The target is Coenzyme Q-binding protein COQ10 START domain-containing protein.

Target sequence: MEDVSSSLVETVDVEAPVEVTWALWSDVTRWPQFLSHVQKVAVIDDRTFSWWLALPGADKVFTAELTELVPQERIAWRTMGGVEHAGVVTFHHTGAATSRVALQIEYHPQGFVEHLGALTNLDSALANYDLGEFQRMAEEAVGTD

Starting minibinder: MKPPMSPEEAERFVDELLKAIPDPARRAEARRRIAALVDRVGPHNYNRAEVFSEAQKIVIELQ

The predicted pose of the binder on its target:
């Protein structure tokens, strides 16, 4: 493999049915509530949005496109211009009141010169933190109806 | 639309980030530096962007 890009995959088991975990992720305006790098989202149309990312050194605004939106199964996106970032979230029914969510994030090196296409232990730790915050939010949503 | 980090959220964030530092001595140093950062920003009104940015720099330096 000559590709220097890297990806990370993190999973979380959630005490919430897949309908709840899907609903939270499928609304991009809620991403700032659980994705630590996402400061703000502004919807452009049904498949595109602007998002404000807190990156080392400077905050950046990018346009992103939802490239896949398969109800209760998968959400995929990519940024356009500047930093190349793509992600996929998959949803798995594990029981009547439970689901599993897997987050896969990919960075391409053209936008992050300092790390030259490598994801770090820090990126993995941040993804785990974000999934933990998502888990808490989803489980609270079930508890309050 | 989350409010500033609560002390509990800040502890979870710090604990998770420190896992990126396998060496116990460096991890303890990172915790001391991040605790100083949190004290400077204020325990009642954590600025998520500032805490995230500066804590990440500390972890990158010490990992």
């Amino acid at each position: 493999m000559e590709d220097v890009s890297s990806s990370l995959v993190e999973t979380v088991d959630v005490e919430a049915p897949v309908e709840v975990t899907w609903a939270l992720w499928s609304d991009v305006t809620r991403w700032p509530q659980f994705l630590s790098h996402v400061q703000k989202v502004a919807v452009i149309d049904d498949r595109t949005f602007s998002w404000w990312l807190a990156l080392p050194g400077a905050d950046k605004v990018f346009t992103a496109e939802l490239t896949e939106l398969v109800p209760q199964e998968r959400i995929a996106w990519r940024t356009m211009g500047g930093v190349e970032h793509a992600g996929v979230v998959t949803f798995h029914h594990t029981g009547a009141a439970t689901s599993r969510v897997a987050l896969q994030i990919e960075y391409h090196p053209q936008g992050f010169v300092e790390h030259l296409g490598a994801l770090t232990n820090l990126d993995s730790a941040l993804a785990n933190y974000d999934l933990g915050e998502f888990q808490r939010m989803a489980e609270e949503a079930v508890g309050t109806d | 639309m989350k409010p500033p980090m609560s002390p509990e959220e800040a502890e979870r964030f710090v604990d998770e980030l420190l896992k990126a530092i396998p060496d116990p001595a460096r991890r303890a140093e990172a915790r001391r530096r991040i605790a100083a950062l949190v004290d400077r920003v204020g325990p009642h009104n954590y600025n998520r962007a500032e805490v995230f940015s500066e804590a990440q720099k500390i972890v990158i330096e010490l990992q």

All structures and effects on binding described here come from computational prediction, not from laboratory measurement.

## Round 1: A20H

Under A20H, the interface is predicted to become much weaker. The binder's A20, on helix 1, rests against target N121, and with histidine there the complex has no reliable pose. The ring is probably too bulky for so close an approach. The starting design remains the parent.

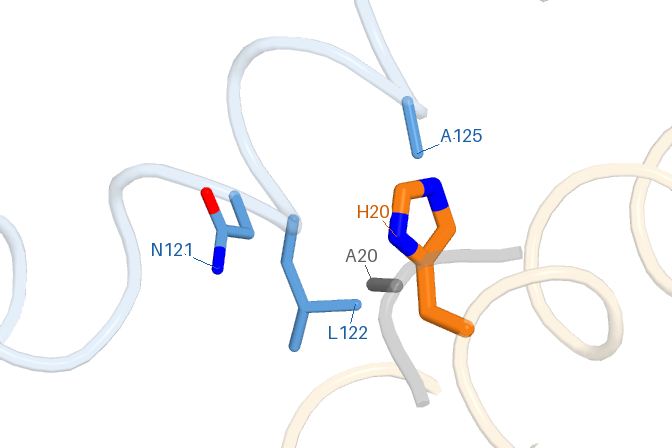
A20H beside target N121, L122 and A125, with the old side chain gray, the new one orange and target residues blue. These views use one predicted model apiece and draw its polar contacts as dashes; the text counts only contacts that most of the models share.

## Round 2: R12Y

In the R12Y variant, the modelled interaction is greatly weakened. R12, also on helix 1, forms a salt bridge with target E133 and lies against target R136 despite their like charges. The variant cannot be placed with confidence, plausibly because tyrosine has no charge to offer the glutamate.

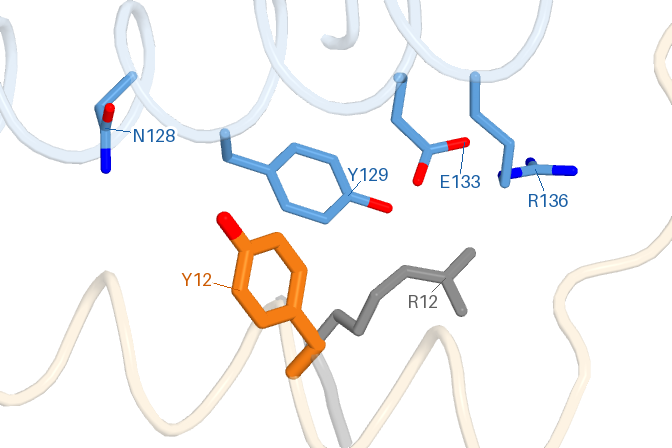
R12Y with target N128, Y129, E133 and R136.

## Round 3: F13I

Variant F13I gives a large loss in predicted affinity. The parent's F13 reaches from helix 1 to target L126 and Y129. Isoleucine is also hydrophobic, yet yields no dependable complex, so I suspect its shape: it branches right next to the backbone.

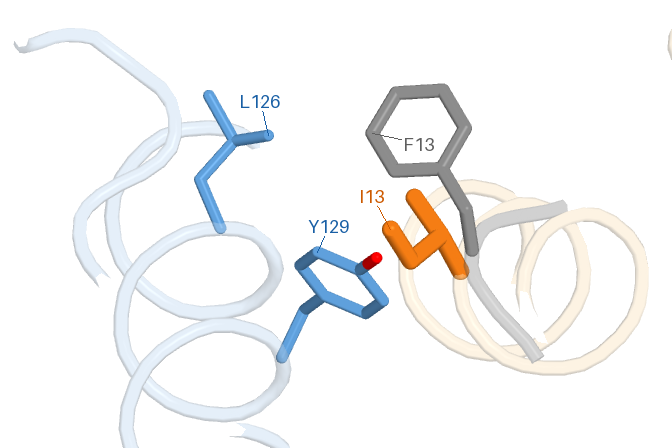
F13I laid onto the parent's pose, with target L126 and Y129.

## Round 4: Q63Y

Under Q63Y, the interface is expected to become stronger. Glutamine at the binder's C-terminus only grazes target T120 and L122, whereas tyrosine lies against target G117, A118 and N121. Elsewhere, the binder's A20 gains a backbone hydrogen bond to target N121, and its K2 and F52 pick up target Q39 and H37, respectively. The broad ring may help seat this end of the binder. This variant becomes the parent.

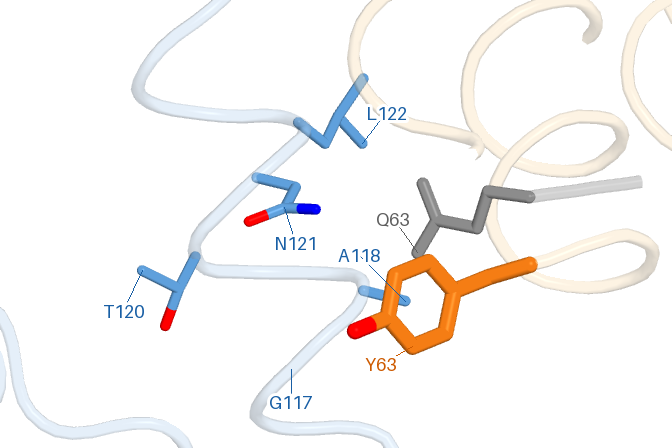
Q63Y with target G117, A118, T120, N121 and L122.

## Round 5: F13L

In the F13L variant, the computed interaction is greatly strengthened. Leucine keeps the contact with target Y129 but gives up L126, and binder K57 loses target P56, so the contacts alone do not explain the gain. Perhaps leucine fits because it is smaller than phenylalanine and, unlike isoleucine, branches away from the backbone. F13L is carried forward with Q63Y.

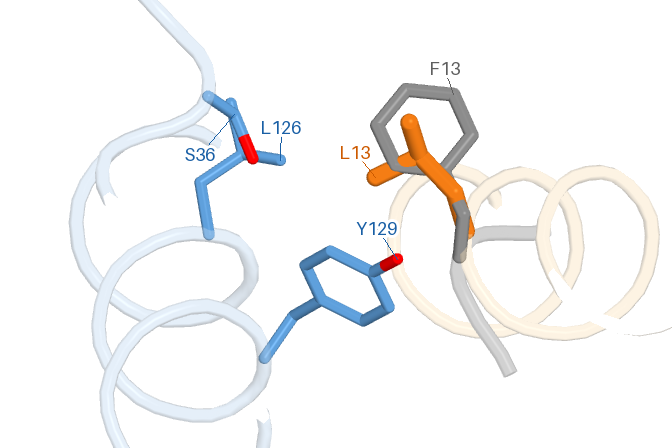
F13L with target S36, L126 and Y129.

## Round 6: Y63Q

Variant Y63Q shows a large drop in predicted affinity. The ring's packing against target G117, A118 and N121 shrinks to a glancing touch on N121. The binder also loses A20's hydrogen bond and the packing of K2 and A49 on target Q39 and D59. New contacts with target L126 and Y129 apparently do not compensate, and the parent keeps Y63.

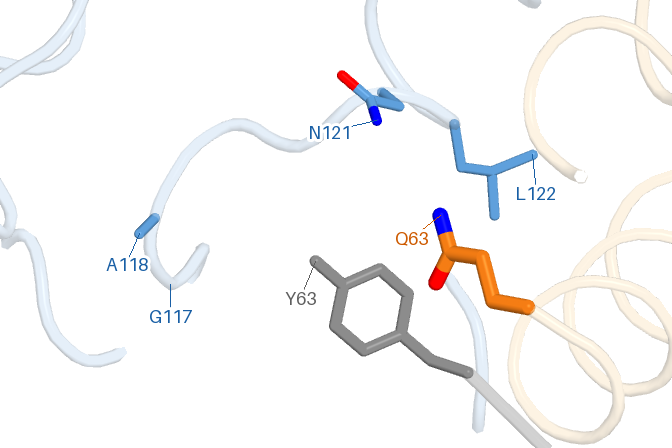
Y63Q with target G117, A118, N121 and L122.

## Round 7: Y63V

Under Y63V, the modelled interface becomes far weaker. No trustworthy pose emerges. Valine is probably too short to cover target G117, A118 and N121 as tyrosine does, which suggests that hydrophobicity alone is not enough here.

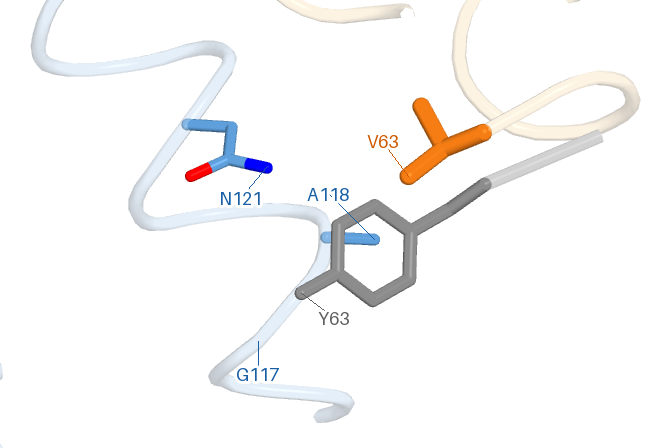
Y63V with target G117, A118 and N121.

## Round 8: V51N

In the V51N variant, the predicted interaction is severely weakened. V51, on binder helix 3, has no steady contact with the target, yet replacing it leaves the pose uncertain. The effect is presumably indirect: a polar residue that forms helices poorly may disturb the binder's own packing.

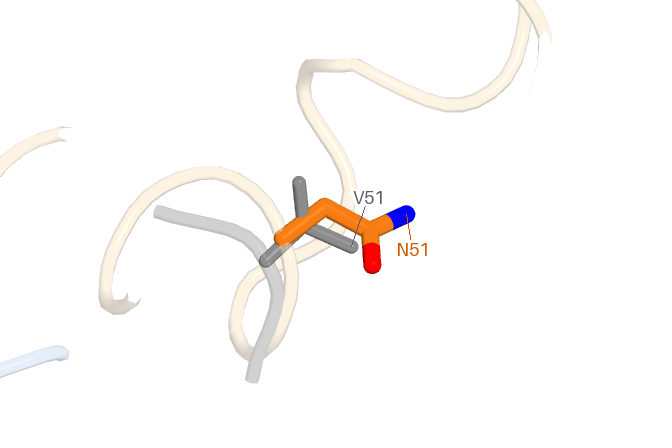
V51N laid onto the parent's pose, with no target residue near enough to draw.

## Round 9: Q56D

Variant Q56D brings a large loss in computed affinity. Q56, on helix 3, hydrogen bonds to target H37 and the backbone of A54 while lying against P56 and L122. With aspartate, the binder finds no convincing placement. A short, charged side chain is likely costly to bury among these largely nonpolar neighbours.

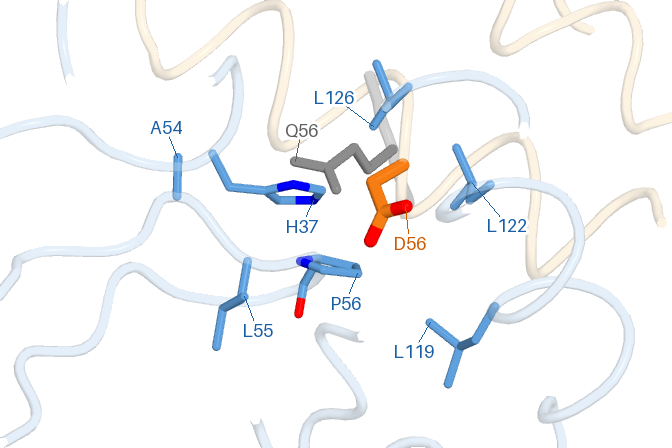
Q56D laid onto the parent's pose, with target residues including H37, A54, P56 and L122.

## Round 10: E9K+K57S+Y63Q

Under E9K+K57S+Y63Q, the interface is predicted to become weaker. On helix 1, K9 removes a like-charge pairing with target E133 and makes a backbone hydrogen bond to target Y129. On helix 3, S57 hydrogen bonds to the backbone of target G57, where lysine only packed. Q63 bonds to the backbone of target A118 but gives up G117 and N121, and binder A20 loses its hydrogen bond. The setback is smaller than with Y63Q alone, so the other two replacements may together offset part of it. None is kept.

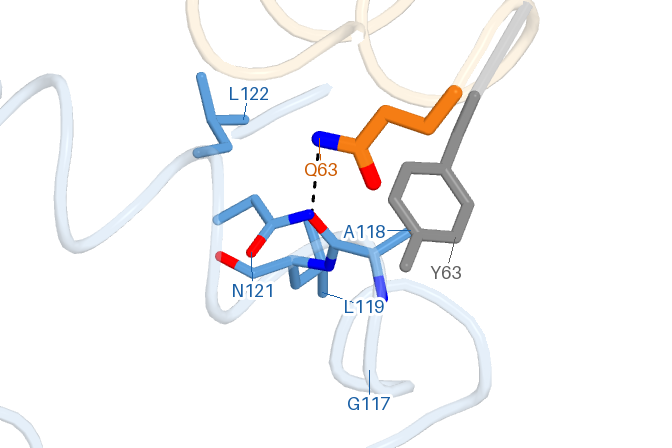
Y63Q with target G117, A118, L119, N121 and L122.

## Round 11: R12E

In the R12E variant, the modelled interaction is sharply weakened. Glutamate might seem a partner for target R136, but it replaces the salt bridge to target E133 with a likely repulsion, and no reliable pose results. The pairing with E133 appears to matter more.

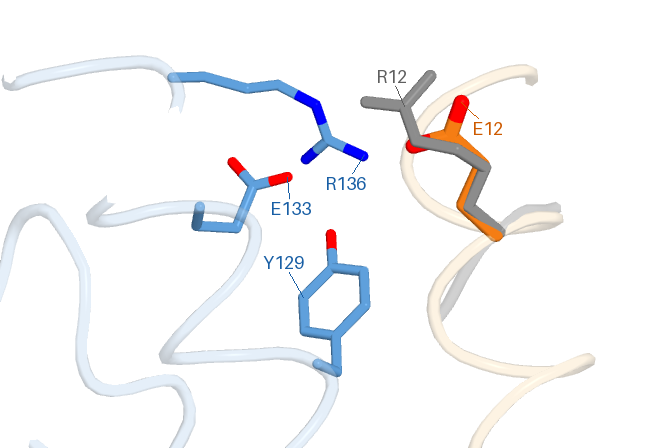
R12E with target Y129, E133 and R136.

## Round 12: E16A+Y46L+Y63Q

Variant E16A+Y46L+Y63Q gives a gain in predicted affinity. On helix 1, A16 still touches target Y129 but lacks glutamate's hydrogen bond to N128. Loop position 46 has no steady target contact before or after, and Q63 only brushes target N121 and L122. Binder R12 and Q56 gain packing on target R136 and L126, respectively, while binder L17, A20 and F52 lose contacts.

Since Y63Q alone is harmful, the benefit presumably comes from E16A, Y46L or both. Alanine favors a helix and removes a charge beside target Y129, but its contribution is not isolated. The new parent is the starting design with F13L+E16A+Y46L.

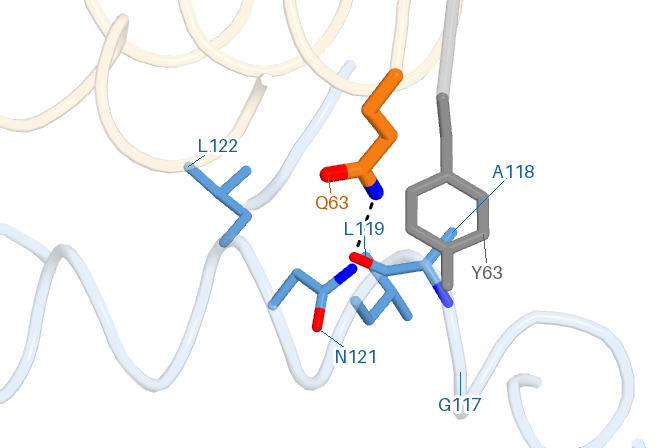
Y63Q among target G117, A118, L119, N121 and L122.

## Round 13: R12L

Under R12L, the computed interface becomes much weaker. Leucine makes no lasting target contact, so both the salt bridge to target E133 and the packing on R136 disappear. Binder K2 and N47 also lose contacts with target P32 and Q39, hinting that the effect spreads across the interface.

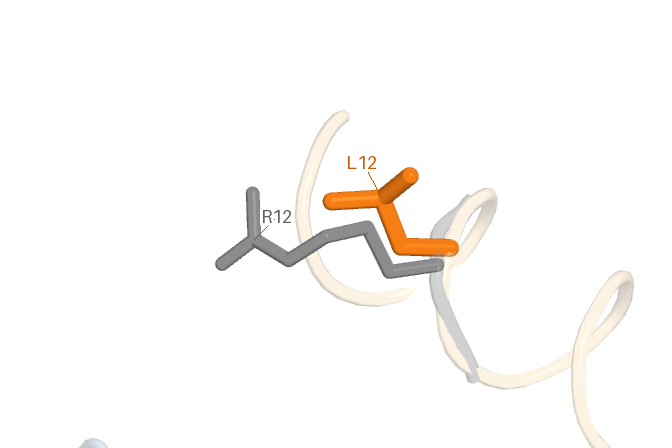
R12L with the parent laid onto the new pose and no target residue near enough to draw.

## Round 14: R12Q

In the R12Q variant, the interaction is predicted to be greatly weakened. Glutamine is polar and fairly long, but cannot form a salt bridge with target E133, and the pose becomes uncertain. Alongside tyrosine, glutamate and leucine, this points to a need for arginine's positive charge and reach.

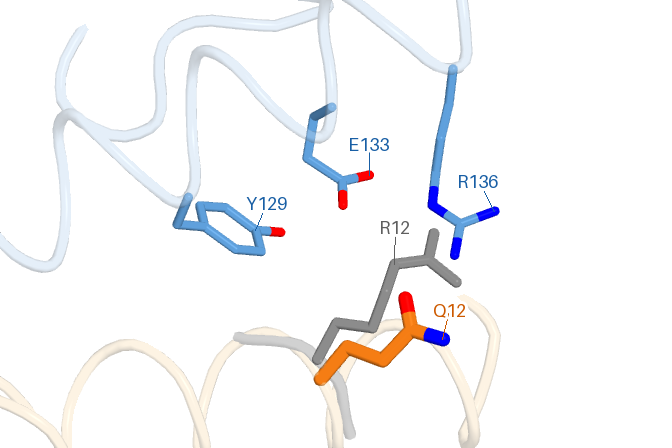
R12Q laid onto the parent's pose, with target Y129, E133 and R136.

## Round 15: Q56M

Variant Q56M leaves predicted affinity about the same. Methionine gives up the hydrogen bonds to target H37 and A54, but packs against both and adds L55, while retaining P56, L122 and L126. Nonpolar packing seems able to stand in for those bonds, which fits the idea that aspartate's trouble is its charge or length. The parent keeps Q56.

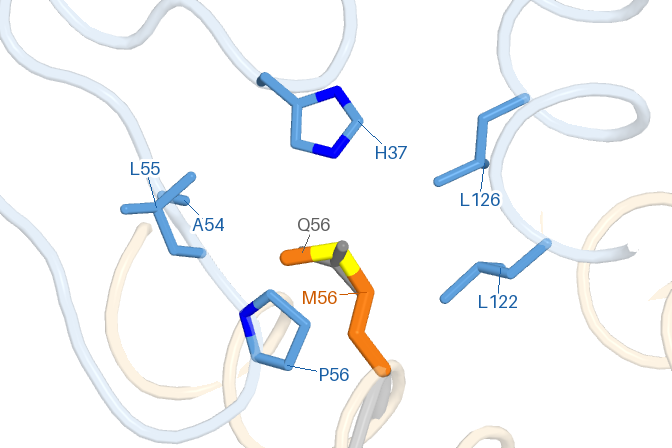
Q56M with target H37, A54, L55, P56, L122 and L126.

## Round 16: L13F+N47A+I60E

Under L13F+N47A+I60E, the interface is expected to become far weaker. F13 touches target Y129 as leucine does, but undoes an earlier gain. In the loop, A47 loses the backbone hydrogen bond to target Q39. On helix 3, I60 covers target P56 and L122, whereas glutamate scarcely reaches P56 and seems ill suited to this nonpolar patch. Binder K2 gains a backbone bond to target Q39, apparently not enough. Any of the three replacements could contribute to the loss.

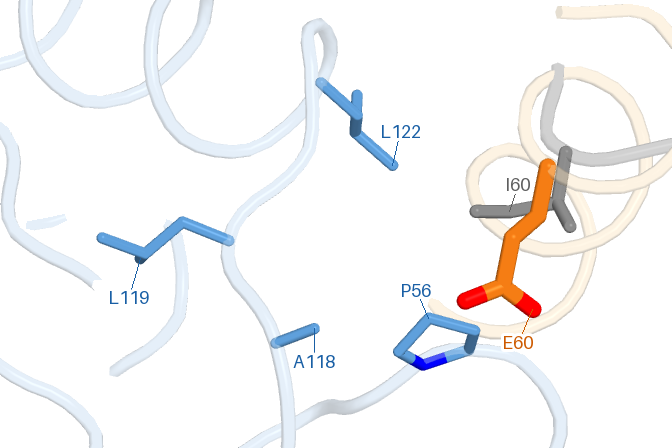
I60E with target P56, A118, L119 and L122.

## Round 17: L17V+F52N+V59Y

In the L17V+F52N+V59Y variant, the modelled interaction is heavily weakened. V17 on helix 1 now rests on target L122, which leucine only grazed, and Y59 on helix 3 keeps valine's contact with it. N52 retains target L126 but trades the ring's packing on S36 and H37 for a hydrogen bond to S36. Binder R48 gains contacts, while N47 and A49 lose their backbone bonds to target Q39. Losing the ring is a plausible cause, though the three effects cannot be separated.

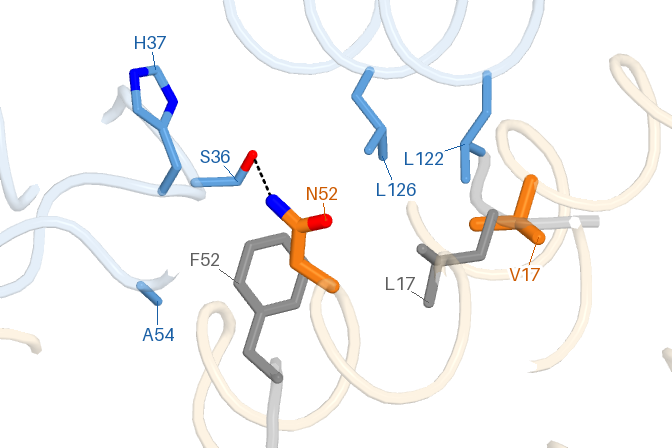
F52N and L17V with target S36, H37, A54, L122 and L126.

## Round 18: M1L

Variant M1L is roughly level with the parent in predicted affinity. The N-terminal M1 makes a backbone-to-backbone hydrogen bond with target Q39, whereas leucine merely skims target P32 and Q39. That bond seems to count for little, and the parent is unchanged.

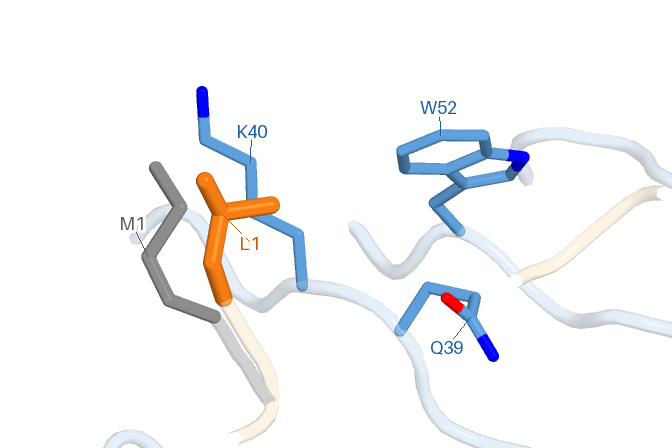
M1L with target Q39, K40 and W52.

## What the predictions favor

The best design is the round 12 variant, which carries F13L+E16A+Y46L and ranks far above the start in predicted binding, with a confidently modelled interface.

Final sequence: MKPPMSPEEAERLVDALLKAIPDPARRAEARRRIAALVDRVGPHNLNRAEVFSEAQKIVIELQ

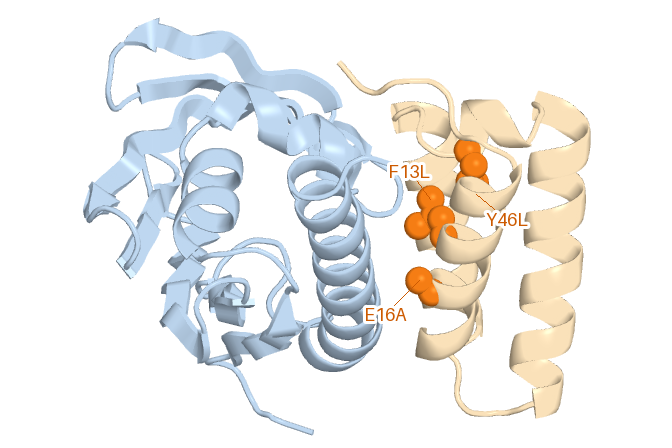
The final complex, with the target pale blue, the binder pale orange and the side chains that differ from the start as orange spheres.

On binder helix 1, the predictions favor arginine at 12 to pair with target E133, leucine at 13 against target Y129, and a small residue at 20 beside target N121. Alanine at 16 and leucine at 46 are supported only jointly. Tyrosine at 63 helps without that pair and is untested with it.

On helix 3, they favor a long, uncharged side chain at 56, either glutamine or methionine. The hydrophobic F52, V59 and I60 cover target H37, P56, L122 and L126 and look worth keeping, though each is replaced only in combination. In the final model, binder K2 and S53 hydrogen bond to the target's backbone, and the backbones of binder N47 and A49 hold target Q39.

The predictions argue against giving up arginine at 12, putting isoleucine or phenylalanine at 13, adding bulk at 20, making 51 polar, or bringing an acidic side chain up to target P56 and L122.